Designing a minibinder against a Lacticaseibacillus DUF1642 protein

The target is a DUF1642 domain-containing protein from Lacticaseibacillus, possibly just one domain of it: MSEEKLYAVKNDEGKYWDFGSDNGDFWTVCDNIRPTATCEKEAKQVSASFGGHVVTLVEEPKKVVLTEEQAKIVENANMDKYPASYIFEPARCCDDEKLLIQALANGYTVAKKKRYLLPMEGFGEHQGYSYMEDGIWYINTAPTQDYAVKHGYTVTKDEYDSAPNWVKILKPVEVTDDGIR

The starting design is a 67-residue minibinder: SDDLIRQLQFLLDNMKDPPDPWIVAFIQSTFEQNGKSFTEEEVKEIIKEYVAKKMTPTEFIEVMKSR

Here is the predicted structure of the unmutated complex.
């Protein structure tokens, strides 16, 4: 799939050879007229004659998609003193070790579950919202739905489906995922 | 539990008259977890008493415990 390669020459100052320079200033940071060659031999000849080393450029790999649970594992692994050991723990990662390693090395995106607000009628000036955290159901108020979303006063469908009767009386409102915030 | 009692107190301080159905169900569930079963009608009647007598949330809780 990613069969096309480009080549640059980079020196120890972090500058790149300009294969198309017409003013005699061949080493630049970002203003190259022709920053790459399609022929590896051309790049190697430049490196041999003028210094620096050849850099092979490939298309950035597509990021793997993780669940929210998998993403938490990768985040925790990245903070651990021994990330590989964290990922390889048998109880945690038996079926998805390769996926998590790829995510740690190359980055990832998260397939977010739909979330819902549970607005609670019957309060005065502020709107109440119910949500679950660590198996406990809470009630909090928020001045706006946006505030409630930002502060995590939301539930997944699974949380709502397993909720006590007083929660199930509430009418869920789907949260649009804007991912920007 | 202290978290449940705090939430009940918050609810009683902020509820409208008449209470929404979820409020009745929440109160019923709260006391069921503490070994006291009430019907919806029993809860509604105690809520009416709470409003009429202008009880404190502490007094409401004691009435629920005593019945």
């Amino acid at each position: 799939m990613s069969e096309e390669k480009l080549y640059a020459v980079k020196n120890d100052e972090g500058k790149y050879w300009d294969f198309g320079s017409d003013n005699g200033d061949f080493w630049t940071v970002c203003d190259n007229i022709r920053p790459t060659a399609t022929c590896e031999k051309e790049a190697k000849q430049v490196s041999a004659s003028f210094g620096g080393h050849v850099v092979t450029l490939v298309e950035e790999p597509k990021k793997v998609v993780l669940t929210e649970e998998q993403a938490k594992i990768v985040e925790n692994a990245n903070m651990d003193k021994y990330p590989a050991s964290y990922i390889f723990e048998p109880a945690r990662c038996c079926d998805d070790e390769k996926l998590l390693i790829q995510a740690l090395a190359n980055g990832y995106t998260v397939a977010k579950k739909k979330r819902y607000l549970l607005p609670m009628e019957g309060f005065g000036e502020h709107q109440g919202y119910s949500y679950m955290e660590d198996g406990i159901w809470y009630i909090n108020t928020a001045p706006t739905q946006d505030y409630a979303v930002k502060h995590g006063y939301t539930v997944t469908k699974d949380e709502y489906d397993s909720a006590p009767n007083w929660v199930k009386i509430l009418k869920p409102v789907e949260v649009t995922d804007d991912g920007i915030r | 539990s202290d978290d449940l009692i705090r939430q009940l107190q918050f609810l009683l301080d902020n509820m409208k008259d008449p209470p929404d159905p979820w409020i009745v169900a929440f109160i019923q569930s709260t006391f069921e977890q503490n070994g006291k079963s009430f019907t919806e009608e029993e809860v509604k009647e105690i809520i009416k008493e709470y409003v009429a007598k202008k009880m404190t949330p502490t007094e409401f809780i004691e009435v629920m415990k005593s019945r």

The structures and binding effects here are all computed predictions, and none has been measured.

On the binder's first helix, Gln7 hydrogen-bonds to the backbone of target Trp137 and Ile139, while Phe10 and Asn14 rest on target Phe123. The binder's loop follows target Glu121 and Gly122. On its second helix, Trp22 lies against target Met120, Phe123, Ile169 and Leu170, and Ala25 and Phe26 meet target Trp166. Each step mutates the parent, the best design so far.

1. What does F10Y do on the first helix? Result: Predicted binding is essentially unchanged, and the parent stays. Binder Phe10 touches target Phe123 and Thr141, whereas tyrosine keeps only Phe123. The extra hydroxyl seems tolerated, but brings no evident benefit.

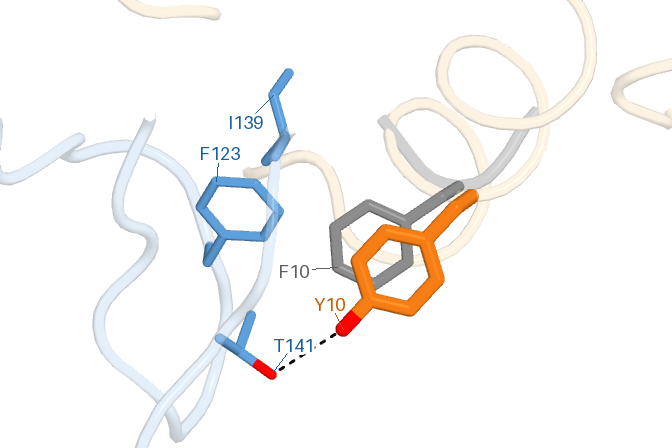
F10Y near target Phe123, Ile139 and Thr141, with the old side chain gray, the new one orange and target residues blue. These views use one predicted model apiece and draw its polar contacts as dashes; the text goes by what most predictions agree on, which may be fewer bonds.

2. How does N14Q+M15P+W22I fare? Result: It comes out behind in the prediction and is dropped. No reliable pose emerges, so only the old contacts can guide us. Binder Asn14 rests on target Phe123, and Met15 grazes Gly122. Trp22 covers a hydrophobic patch and hydrogen-bonds to the target's Glu121 backbone, a bond isoleucine's side chain cannot make. That is a plausible cost, though three mutations share the outcome.

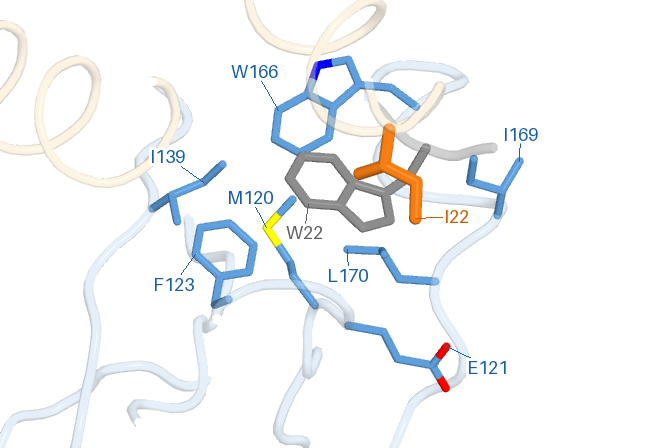
W22I among target Met120, Glu121, Phe123, Ile169 and Leu170.

3. What follows from F26R+S29P in the second helix? Result: The pair is predicted to diminish binding and is not kept. Binder Phe26 sits against target Ile139 and Trp166, and Ser29 only brushes Trp166. The variant cannot be placed with confidence. Arginine brings charge to a nonpolar site and proline tends to disrupt helices, so either could be responsible.

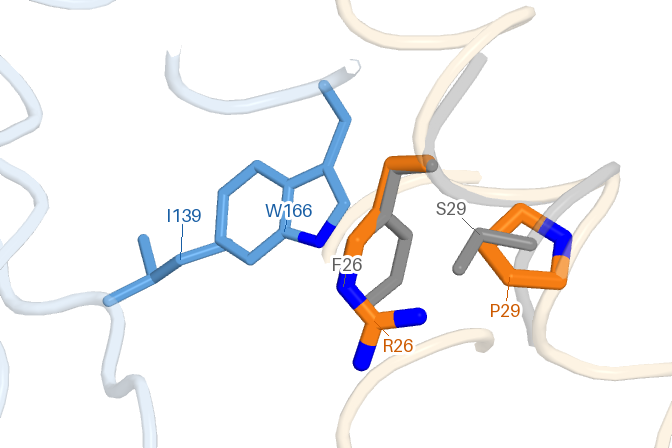
F26R+S29P beside target Ile139 and Trp166.

4. What is the effect of A25L? Result: Predicted binding is improved, and this becomes the parent. Binder Ala25 reaches only target Trp166, while leucine touches both Trp166 and Ile169. The longer nonpolar side chain probably fills space that alanine leaves open against this target helix.

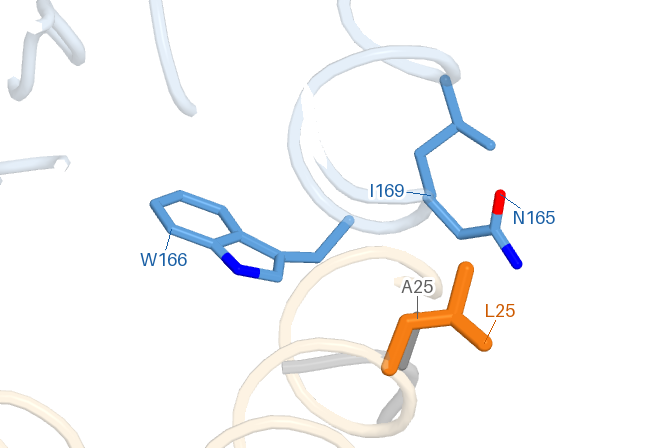
A25L facing target Asn165, Trp166 and Ile169.

5. What about D20N+P21V+L25V, where the loop meets the second helix? Result: The variant is expected to be a much weaker binder and is discarded. In the parent, Asp20 touches target Glu121 and hydrogen-bonds to the Gly122 backbone, Pro21 skims Ile169, and Leu25 spans Trp166 and Ile169. With no dependable new pose, the cause is uncertain. Valine may be too short at 25, and replacing Pro21 may loosen the start of the helix.

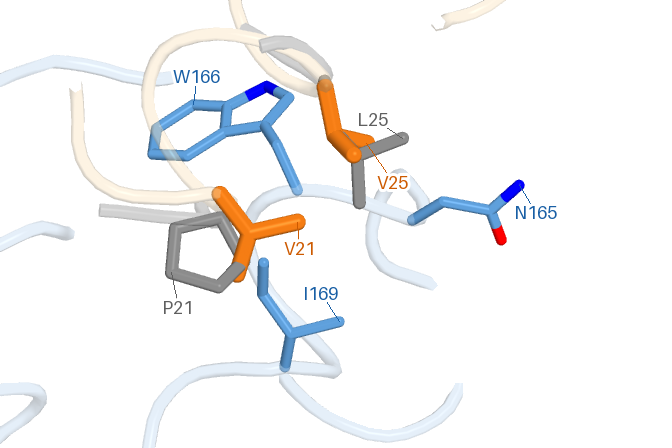
L25V and P21V near target Asn165, Trp166 and Ile169.

6. How does F26V compare with the parent? Result: It falls far behind in the prediction, so Phe26 stays. This single mutation removes the binder ring that bridges target Ile139 and Trp166, and leaves no credible pose. Valine is also hydrophobic, which suggests that the site needs size and shape as well. Valine's poorer fit in helices may contribute.

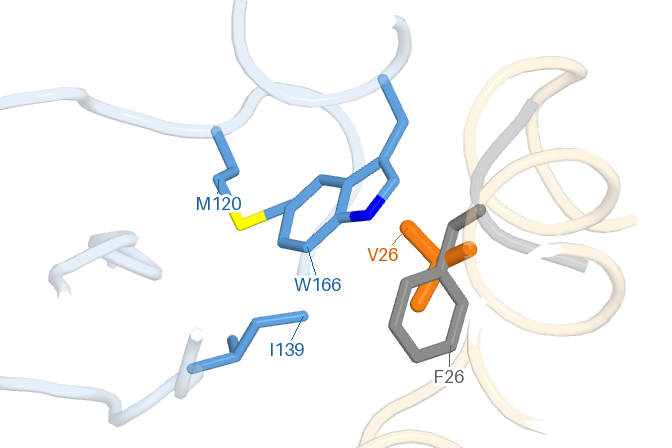
F26V with target Met120, Ile139 and Trp166.

7. Where does F10Y+N14K+L25M lead? Result: Predicted binding is reduced, and the parent is retained. Binder Tyr10 keeps target Phe123. Lys14 grazes only Gly122, where asparagine also grazed Gly124. Met25 adds target Asn165 to Trp166 and Ile169, and binder Gln7 gains a hydrogen bond to the Ile139 backbone. These contacts do not explain the decline. F10Y was neutral in step 1, which tentatively points to the other mutations.

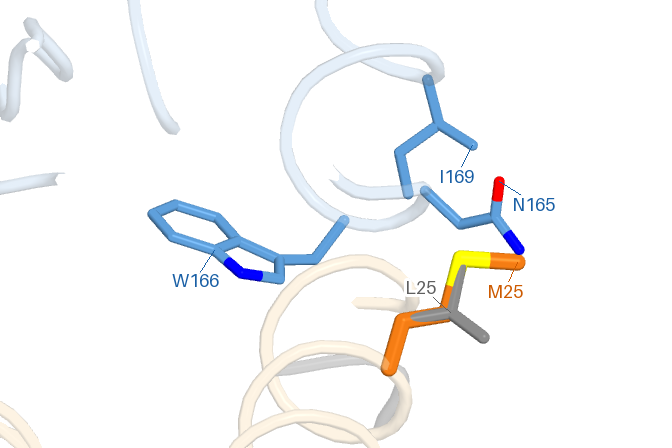
L25M beside target Asn165, Trp166 and Ile169.

8. What happens with Q7R+L25E? Result: A weaker binder is expected, and both mutations are dropped. Binder Gln7 makes only faint contact with target Ile139 in this parent, while Leu25 lies on Trp166 and Ile169. The variant has no trustworthy pose. A carboxylate against those nonpolar side chains is probably costly, although the arginine may also play a part.

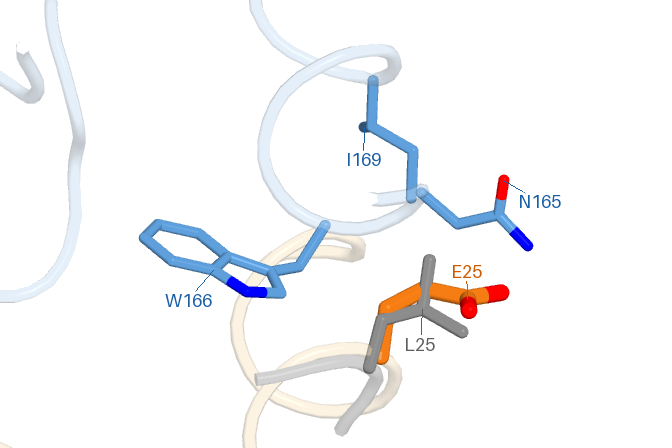
L25E facing target Asn165, Trp166 and Ile169.

9. How does the second helix respond to W22F+L25F+F26L? Result: The combination is predicted to diminish binding sharply and is set aside. All three binder positions remain hydrophobic, yet no convincing pose is found. Phenylalanine at 22 lacks the ring NH to bond with the target's Glu121 backbone. The swaps at 25 and 26 also reshape the surface that meets target Trp166. Fit seems to matter here, but the blame cannot be divided.

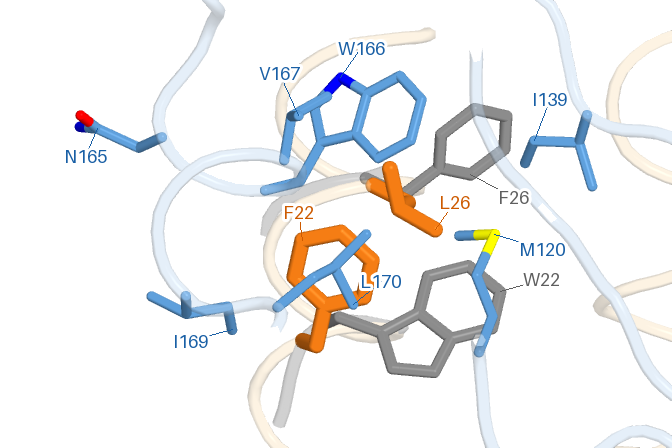
W22F and F26L laid onto the parent's pose, near target Met120, Ile139, Trp166 and Leu170.

10. What does L11F+M15I bring? Result: It comes out ahead in the prediction, and both mutations carry forward. Binder Leu11 touches target Phe123, and the larger phenylalanine reaches Ile139 as well. In the loop, Met15's faint contact with target Gly122 gives way to an isoleucine with no consistent partner. The wider packing at 11 could explain the gain, but so could an indirect effect on the loop.

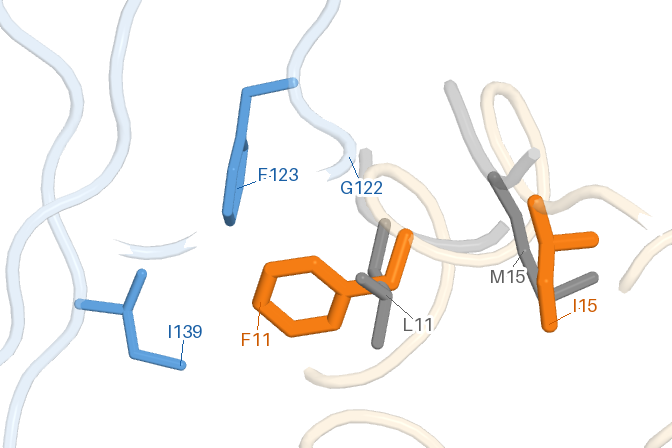
L11F+M15I near target Gly122, Phe123 and Ile139.

11. How does F11L+D20P+S29E turn out? Result: This variant is expected to be a stronger binder and takes over as parent. Binder Ser29 hardly meets target Trp166, but glutamate lies against Asn165 and Trp166 and hydrogen-bonds to both backbones. Exposed NH groups at the start of a helix typically suit a carboxylate. Pro20 keeps the contact with target Glu121 while removing a like charge. Either may help, and the gain comes despite both the restored Leu11 and Phe26 losing touch with target Ile139.

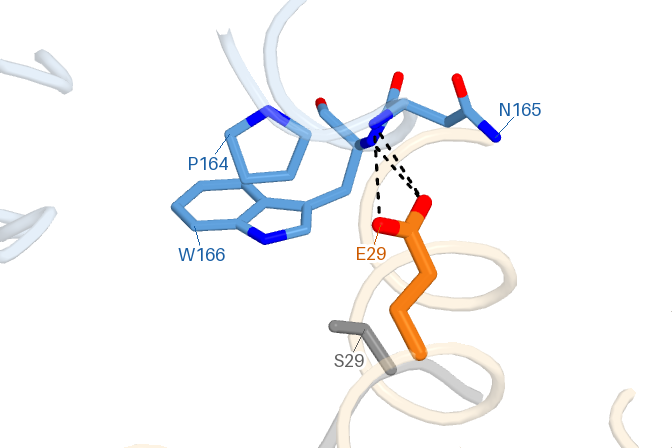
S29E beside target Pro164, Asn165 and Trp166.

12. What comes of Q7K+L11A+E29K? Result: Predicted binding is greatly reduced, so the parent stands. No pose can be assigned reliably. Binder Gln7 has no stable contact to lose here, but alanine at 11 offers target Phe123 less surface. Lysine at 29 cannot accept hydrogen bonds from the target's Asn165 and Trp166 backbone. Both losses may contribute.

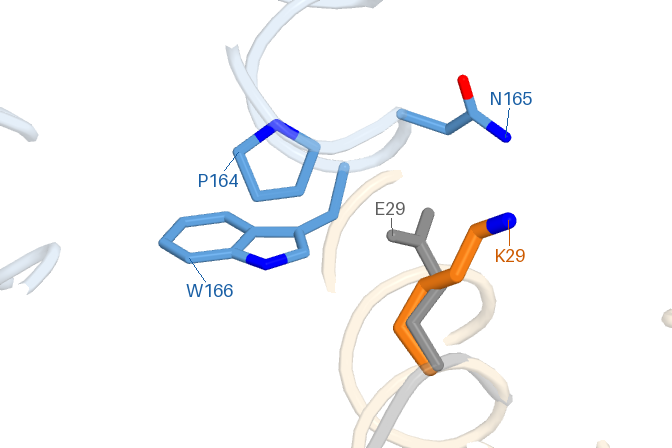
E29K laid onto the parent's pose, by target Pro164, Asn165 and Trp166.

13. And what does E29M do? Result: It is predicted to diminish binding, and Glu29 is retained. Methionine rests on target Pro164 and Trp166, and binder Trp22 picks up Ile169, but the backbone hydrogen bonds from position 29 disappear. This single mutation suggests that those bonds are worth more than nonpolar packing at this spot.

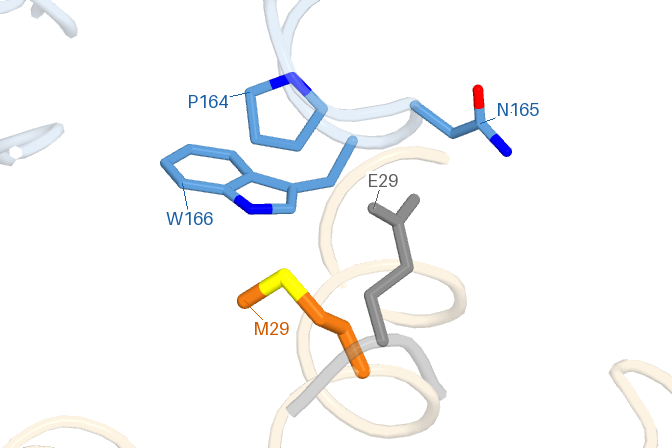
E29M next to target Pro164, Asn165 and Trp166.

14. What is the outcome of W22I alone? Result: The variant ends far behind in the prediction and is rejected, with no well-defined pose. In the parent, Trp22 contacts target Met120, Phe123, Ile139 and Leu170 and bonds to the Glu121 backbone. Isoleucine offers neither the broad ring nor the hydrogen-bond donor. Their joint loss is the likely cause, consistent with steps 2 and 9.

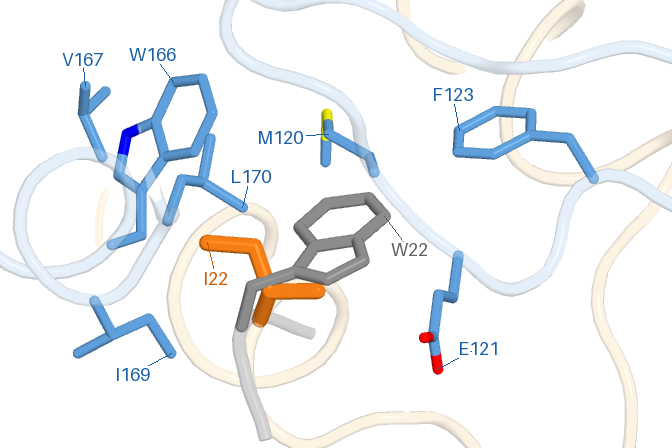
W22I with target Met120, Glu121, Phe123 and Leu170.

15. What difference does D3H+I23F+I47L make? Result: The set is predicted to boost binding and is kept. Binder Asp3 has no lasting target contact, whereas histidine lies against Ile136 and Tyr138 and hydrogen-bonds to the Trp137 backbone. Binder Gln7 regains its bond to target Ile139, Leu11 reaches Ile139 and Asn14 settles on Phe123, although Trp22 loses Ile139. His3 may secure the first helix along the target strand. Binder positions 23 and 47 have no persistent target contact before or after, but could help indirectly.

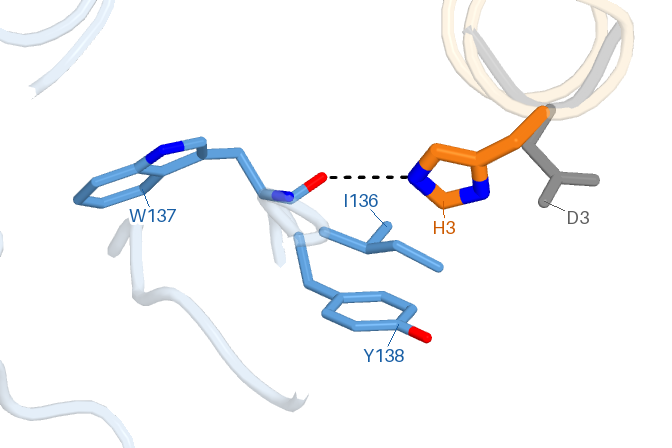
D3H beside target Ile136, Trp137 and Tyr138.

The design from step 15 is the best overall, with a confidently modelled interface and far better predicted binding than the start. It carries D3H+M15I+D20P+I23F+A25L+S29E+I47L: SDHLIRQLQFLLDNIKDPPPPWFVLFIQETFEQNGKSFTEEEVKEILKEYVAKKMTPTEFIEVMKSR

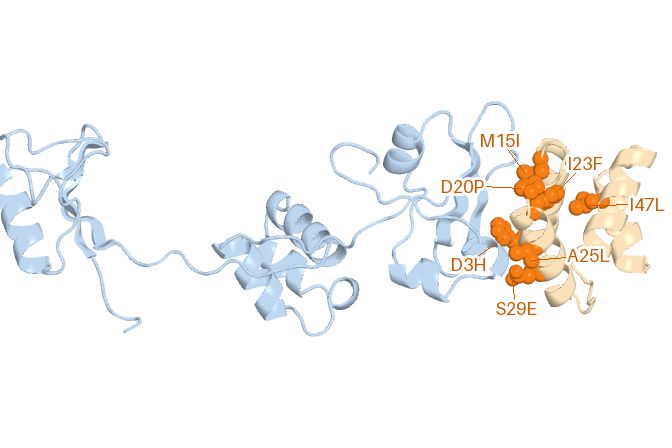
The final complex, with the target pale blue, the binder pale orange and side chains that differ from the start as orange spheres.

What does this target want from a binder? The predictions favor a closely fitted hydrophobic center on the second helix. Trp22 covers target Met120, Phe123 and Leu170 and bonds to the Glu121 backbone, Leu25 spans Trp166 and Ile169, and Phe26 bridges Ile139 and Trp166.

Around that center, they favor polar groups that meet the target's backbone, above all Glu29 at Asn165 and Trp166. The best design also has His3 bonding to target Trp137, Gln7 to Ile139, and Lys16's backbone to Gly122. Its Leu11, Asn14 and Ile15 gather around target Phe123, and uncharged Pro20 sits against Glu121, though none of these was tested alone.

The predictions argue most clearly against small aliphatic side chains at binder positions 22 and 26, and against trading Glu29 for a nonpolar residue. Charge at 25 or 26, lysine at 29 and proline inside the second helix also look unfavorable, but that evidence comes only from combined mutations.